Student: The target is odorant-binding protein 6 from Copidosoma floridanum: MKLLILTFALYIGFVLSQEYYKESQRHKRNYITSRQNFCYNETGFDKEKHTQIRLTRAYPLDISYFCFVGCATTQPKGLFLSTRSMNTTFLLEALTRTFTVEEANNIIDKCKDINTNGLCATGRSIHECFAKQGFMIADWIGYLDGDIV

The starting design is a 92-residue minibinder: GREEKIAELRIMIEQALQLAQELQGVQDQYARDVEYHLGDLPDEEDMSENGRELRKENIAFLERGERTIETMEALLELSIRTIEELYEEIMQ

The predicted pose of the binder on its target:
């Protein structure tokens, strides 16, 4: 009797923890997608073009792309219209899929303090900084769990 | 017998420790989720309408996480109390 109580408590606890982790990842993915959609709407950057840039890594870049980069990287989680700080937590998560935490932090430290006049100029400078490190920043914006392209 | 109860008690303690580890894991993830979703936000009055709606959704998720943690805490408390009851039976 008492051992069965413990076994059921552990089982229920395990189910609860697994459901929390699943919901946590789903909620984070939905938030990232909402931020991307906000920035597509604000800049007019084409979602299909963004997908091709991520897949081919060689698509020509225009002013709307740089505006999108500025929007997506300098508004933490898409909530601030005037924020110019880089969302380093988001970028760290994206980069650590390929690199160690130390390597990812070093890359971010080189690029995180970019602050120029205007959203689109900031986006260009951010893109160019990460490109100098060998990374297309568009690949790391909008990281999606389980659907990485 | 007494030997059977002692063996049962050992298993129950191992299971309670596993439950405590699961709870700690959820608590650690919850703390990261709080920082991820609520850290570095401006005052609500400075947010866009879209920003306020996203904040509302993030808070609702975190509130459900609090309920999950509370439930797991109650399961652990029940487990500990059940272990104490068996221990008292053994020591009679």
């Amino acid at each position: 009797m008492k051992l069965l109580i413990l076994t059921f408590a552990l089982y229920i606890g395990f189910v609860l923890s697994q459901e929390y982790y699943k919901e946590s990842q789903r909620h984070k993915r939905n938030y990232i997608t909402s931020r991307q959609n906000f920035c597509y709407n604000e800049t007019g950057f084409d979602k299909e073009k963004h997908t091709q840039i991520r897949l081919t890594r060689a698509y020509p870049l225009d002013i709307s792309y740089f505006c999108f980069v500025g929007c997506a990287t300098t508004q933490p989680k898409g909530l601030f219209l005037s924020t110019r700080s880089m969302n380093t937590t988001f970028l760290l998560e994206a980069l650590t899929r390929t690199f160690t935490v130390e390597e990812a932090n070093n890359i971010i430290d080189k690029c995180k303090d970019i602050n120029t006049n205007g959203l689109c100029a900031t986006g260009r400078s951010i893109h160019e900084c990460f490109a100098k490190q060998g990374f297309m920043i568009a690949d790391w914006i909008g990281y999606l769990d389980g659907d990485i392209v | 017998g007494r030997e059977e109860k002692i063996a049962e008690l050992r298993i129950m303690i191992e299971q309670a420790l596993q439950l405590a580890q699961e709870l700690q894991g959820v608590q650690d993830q919850y703390a990261r989720d709080v920082e991820y979703h609520l850290g570095d936000l401006p005052d609500e009055e400075d947010m866009s309408e879209n920003g306020r709606e996203l904040r509302k959704e993030n808070i609702a998720f975190l509130e459900r996480g609090e309920r999950t943690i509370e439930t797991m805490e109650a399961l652990l408390e029940l487990s500990i109390r059940t272990i104490e009851e068996l221990y008292e039976e053994i020591m009679q």

Where do they meet?

Tutor: Two binder helices lie along a helical stretch of the target, largely hydrophobic from Leu3 to Leu16, then aromatic and polar from Tyr20 to Tyr31. All structures and binding effects here are computed predictions, not measurements.

Student: With that design as the reference, are I11V, P42E, F61I and I83T likely to make the binder stickier?

Tutor: No, likely unchanged. Val11 still meets target Leu3, and Ile61 covers the same patch around target Tyr20 and His27 as phenylalanine, suggesting a ring is dispensable there. Loop residue 42 loses target Phe80, while residue 83 stays peripheral. The reference stands.

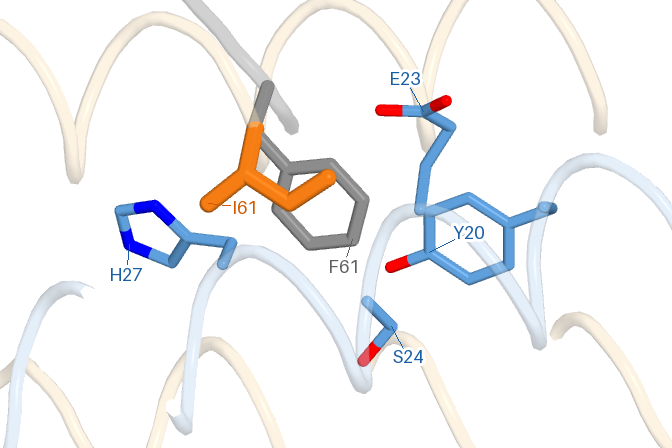
F61I beside target Tyr20, Glu23, Ser24 and His27, with the old side chain gray, the new orange and the target blue. Dashes in these pictures mark polar contacts in a single prediction; a bond that most other predictions lack is treated as absent in the text.

Student: What do H37Y, N50H and L86Y do to the interaction?

Tutor: They tighten it in the prediction. Tyr37, on the first helix, keeps histidine's contact with target His27, adds Tyr31 and hydrogen-bonds to the target's Lys28 backbone. On the second helix, His50 reaches target Phe38, which asparagine did not, and Tyr86 rests against target Lys2, which leucine only grazed. The rings plausibly bury more surface, though none can be credited alone. This becomes the reference.

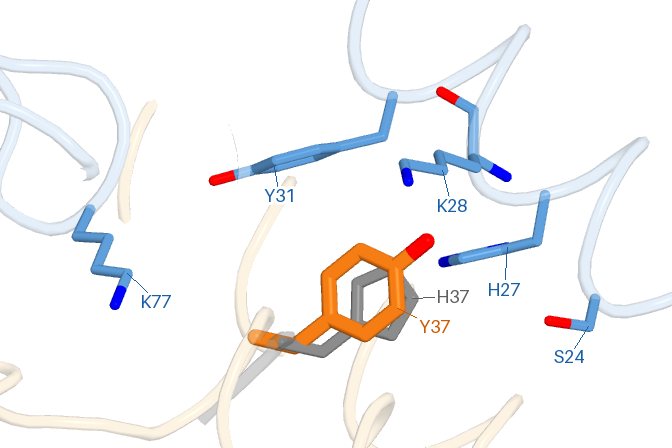
H37Y with target His27, Lys28 and Tyr31.

Student: Does the variant with A31E, Y37F, P42E and H50L improve binding?

Tutor: No, predicted binding is neither better nor worse. Phe37 keeps its neighbours without the hydroxyl's hydrogen bond, so the ring may matter more. Leu50 still meets target Phe38, and binder positions 31 and 42 make no lasting contact.

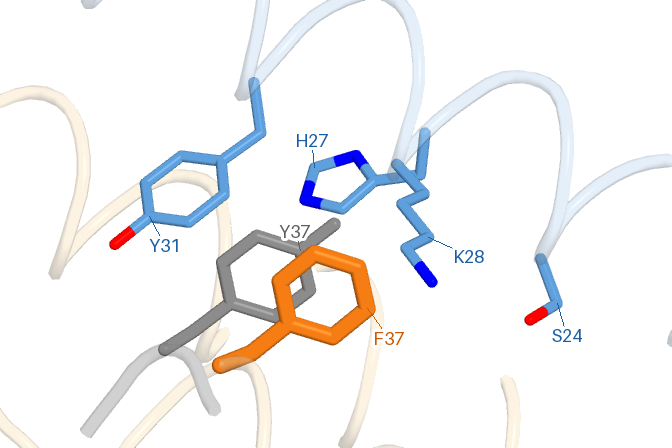
Y37F with target His27, Lys28 and Tyr31.

Student: How would you characterise E22I, P42Y and R64H?

Tutor: Neutral, as modelled. Ile22 trades a hydrogen bond with target Ser17 for packing against Phe14. His64 gives up the salt bridge to target Glu23, while the previously idle position 42 hydrogen-bonds to target Gln75. Gains and losses may cancel.

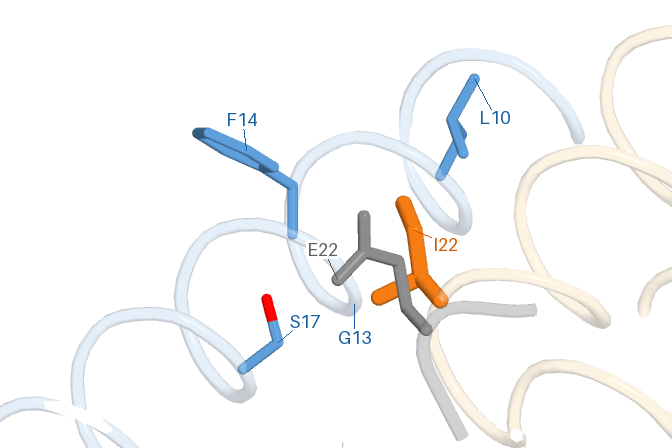
E22I near target Phe14 and Ser17.

Student: Are I11T, Q15T and H50F likely to make it stickier?

Tutor: No, probably no different. Phe50 extends beyond target Phe38 to Ser34, Arg35 and Leu79, but the shorter Thr15 loses glutamine's hydrogen bonds to target Thr7, perhaps offsetting that. Thr11 keeps target Leu3.

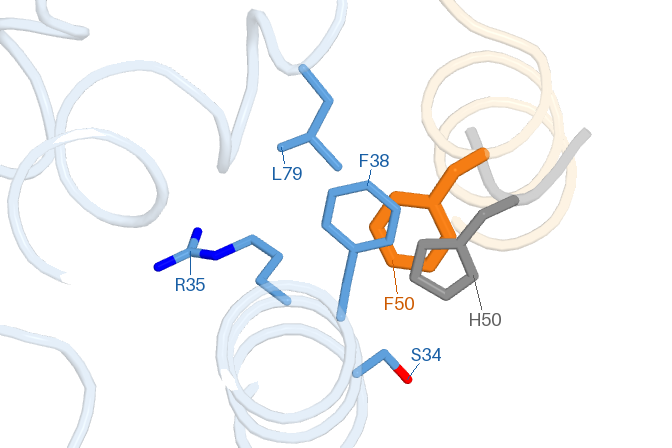
H50F among target Ser34, Arg35, Phe38 and Leu79.

Student: What do Q15Y, L41E and H50L do?

Tutor: Nothing notable; the modelled interaction holds. Tyr15 gives up the hydrogen bonds to target Thr7 but extends its packing to Leu3. Leu50 adds target Leu79, and Glu41 drops a glancing loop contact.

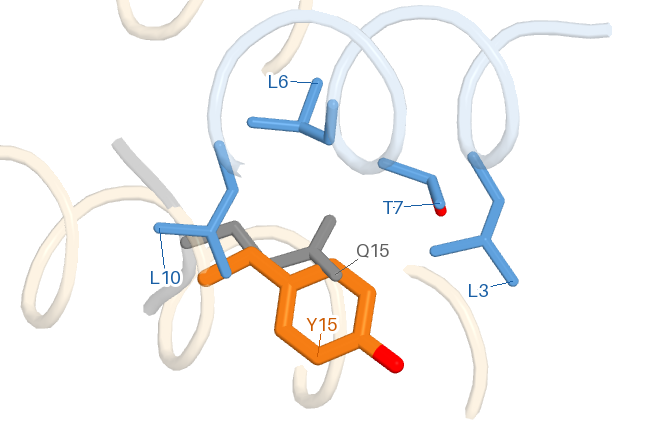
Q15Y beside target Leu3, Leu6, Thr7 and Leu10.

Student: Do E8M, Y36Q and D46F amount to an improvement?

Tutor: No, a large predicted regression, with no reliable placement of the binder. Tyr36 lay against target Lys28, Tyr31 and Phe90, whereas Glu8 and Asp46 only brushed the target. Losing the ring is my suspect, but it isn't isolated.

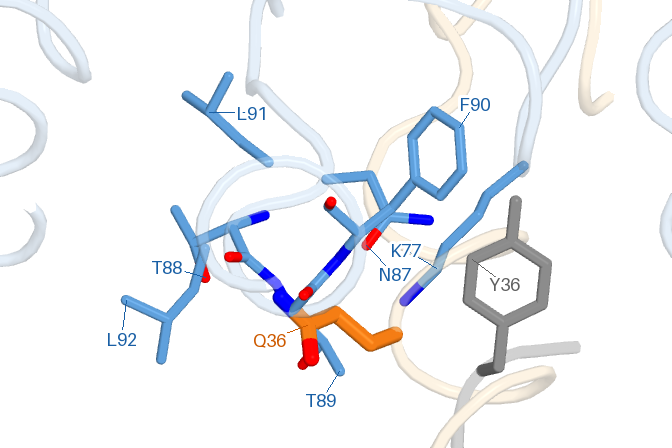
Y36Q, laid onto the reference pose, near target Lys77, Thr89 and Phe90.

Student: What is the effect of M12A, A16Q and L75N?

Tutor: Neutral in the prediction. Ala12 gives up most of methionine's packing on target Lys2, Leu3 and Leu6. Asn75 keeps target Ala9 but loses Ile12, and Gln16 loses a faint touch on target Leu6. The contacts don't explain why this costs so little.

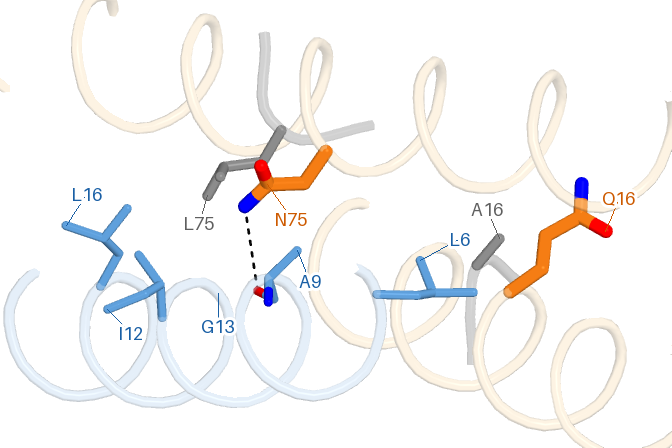
L75N and A16Q near target Leu6, Ala9 and Ile12.

Student: Would A16I, E35D, Y36D and E89R make it stickier?

Tutor: No, likely far less sticky; no dependable complex emerges. Asp36 replaces the broad ring with a small charged group, and Arg89 reverses the charge that paired with target Lys2. Binder positions 16 and 35 were marginal contacts. The blame cannot be divided.

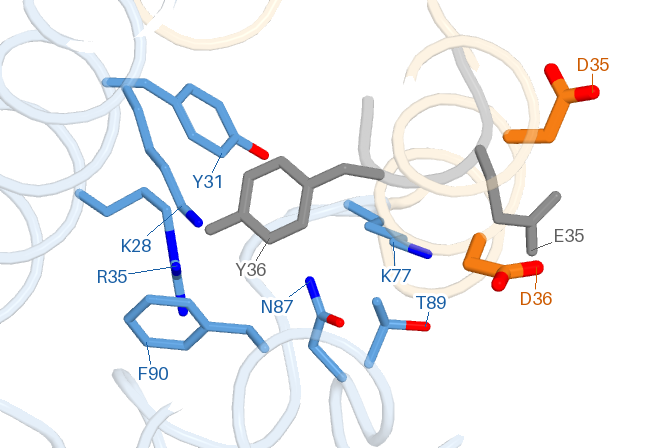
Y36D and E35D, laid onto the reference pose, near target Lys28, Tyr31 and Phe90.

Student: What do V26Q, H50N and N58F do to the interaction?

Tutor: They are predicted to loosen it greatly. Val26 nestled against target Ser17, Tyr20 and Tyr21, with a backbone hydrogen bond to Tyr21; glutamine retains only Tyr20. Phe58 packs against target His27 but cannot keep asparagine's hydrogen bond, and Asn50 hardly reaches target Phe38. Any of these could contribute.

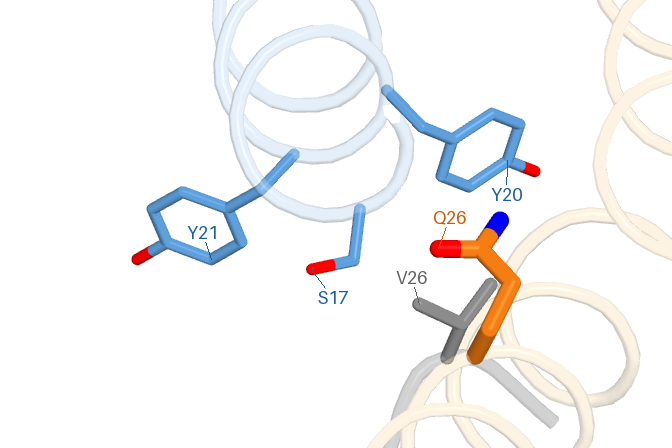
V26Q beside target Ser17, Tyr20 and Tyr21.

Student: Are L41K, L75W and E89R an improvement?

Tutor: No, expected binding is about level. Trp75 adds target Phe8 to leucine's Ala9 and Ile12, but Arg89 now faces target Lys2 with like charge, and binder Glu85 loses its salt bridge there too. Lys41 remains peripheral. So E89R need not disrupt the complex.

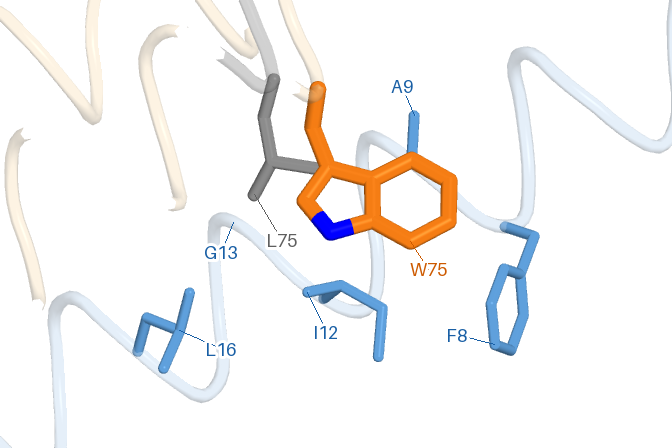
L75W against target Phe8, Ala9 and Ile12.

Student: How would you characterise Y36W, G39D and L54E?

Tutor: Strongly unfavourable in the prediction, which finds no convincing arrangement. Tryptophan may be too bulky for Tyr36's place, Asp39 could restrict a glycine-containing loop, and Glu54 puts charge where leucine covered target Tyr31. Each remains a possible cause.

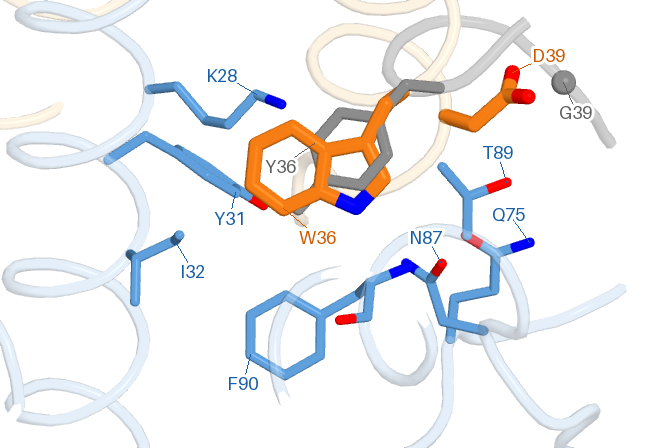
Y36W and G39D, laid onto the reference pose, near target Lys28, Tyr31 and Phe90.

Student: Are E8A, Y30H, S48D and L75F likely to make it stickier?

Tutor: Yes, likely stickier. Phe75 adds target Phe8 while keeping Ala9 and Ile12, a hydrophobic patch suited to a ring. Loop residue 48 shifts from target Phe80 to Gly78, His30 keeps target Tyr20, and residue 8 stays marginal. Tryptophan reached Phe8 too without a net gain, so the companion mutations may matter. All four enter the reference.

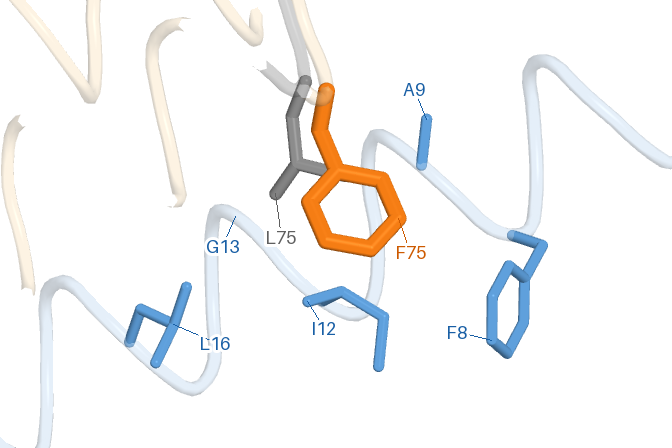
L75F against target Phe8, Ala9 and Ile12.

Student: What do E22N, Q29N, D46L and M72Q do?

Tutor: They loosen the modelled interaction. Asn22 loses glutamate's hold on target Phe14 and Ser17, and Leu46 trades a backbone hydrogen bond with target Gly78 for packing on Leu79. Asn29 gains hydrogen bonds to target Tyr20 and Ser24, and Gln72 to Gly13 and Ser17, but binder His30 and Phe61 stop packing against Tyr20. Perhaps the new bonds don't repay the lost packing.

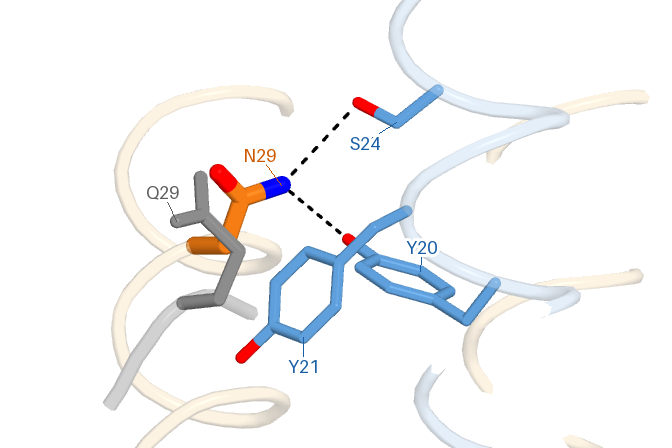
Q29N beside target Tyr20, Tyr21 and Ser24.

Student: Do Q15S, L41D and S79H represent an improvement?

Tutor: No, neither better nor worse, as computed. Ser15 loses the hydrogen bonds to target Thr7 and most of its packing. His79 may compensate: where serine only skimmed target Leu6 and Ala9, it packs against both and hydrogen-bonds to the Leu6 backbone. Position 41 stays clear of the target.

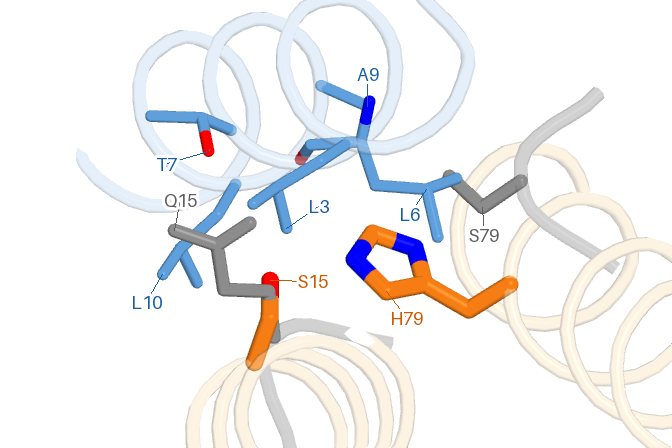
Q15S and S79H near target Leu6, Thr7, Ala9 and Leu10.

Student: Which design comes out best?

Tutor: The round thirteen design, which carries H37Y, N50H, L86Y, E8A, Y30H, S48D and L75F: GREEKIAALRIMIEQALQLAQELQGVQDQHARDVEYYLGDLPDEEDMDEHGRELRKENIAFLERGERTIETMEAFLELSIRTIEEYYEEIMQ

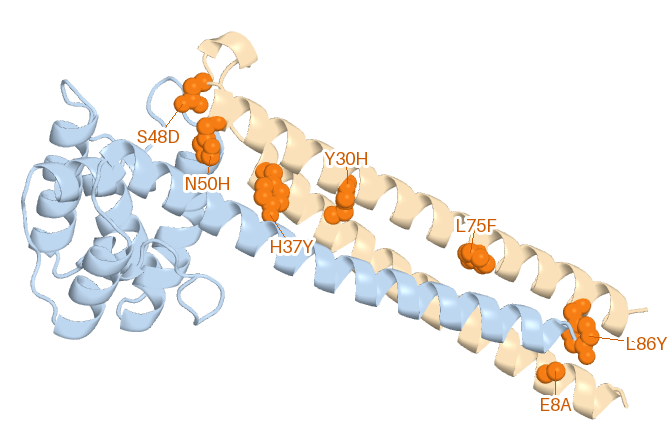
The whole final complex, target pale blue and binder pale orange, with side chains changed from the start as orange spheres.

Student: So what does this target want from a binder?

Tutor: The predictions favor broad packing along its helical face. That means rings at binder positions 37, 75 and 86, against target Tyr31, Phe8 and Lys2 respectively, and histidine or a sizeable hydrophobic side chain at 50, against target Phe38. These gains all came in combinations.

They also favor keeping binder Tyr36 and Leu54 against target Tyr31, compact Val26 between target Tyr20 and Tyr21, and Asn58 hydrogen-bonding to target His27. Binder positions 11, 15, 41 and 42 look forgiving. Avoid replacing Tyr36 above all: every variant that did so lost its predicted pose, though each carried other mutations. Be wary, too, of trading central packing for polar contacts, since extra hydrogen bonds do not guarantee better predicted binding.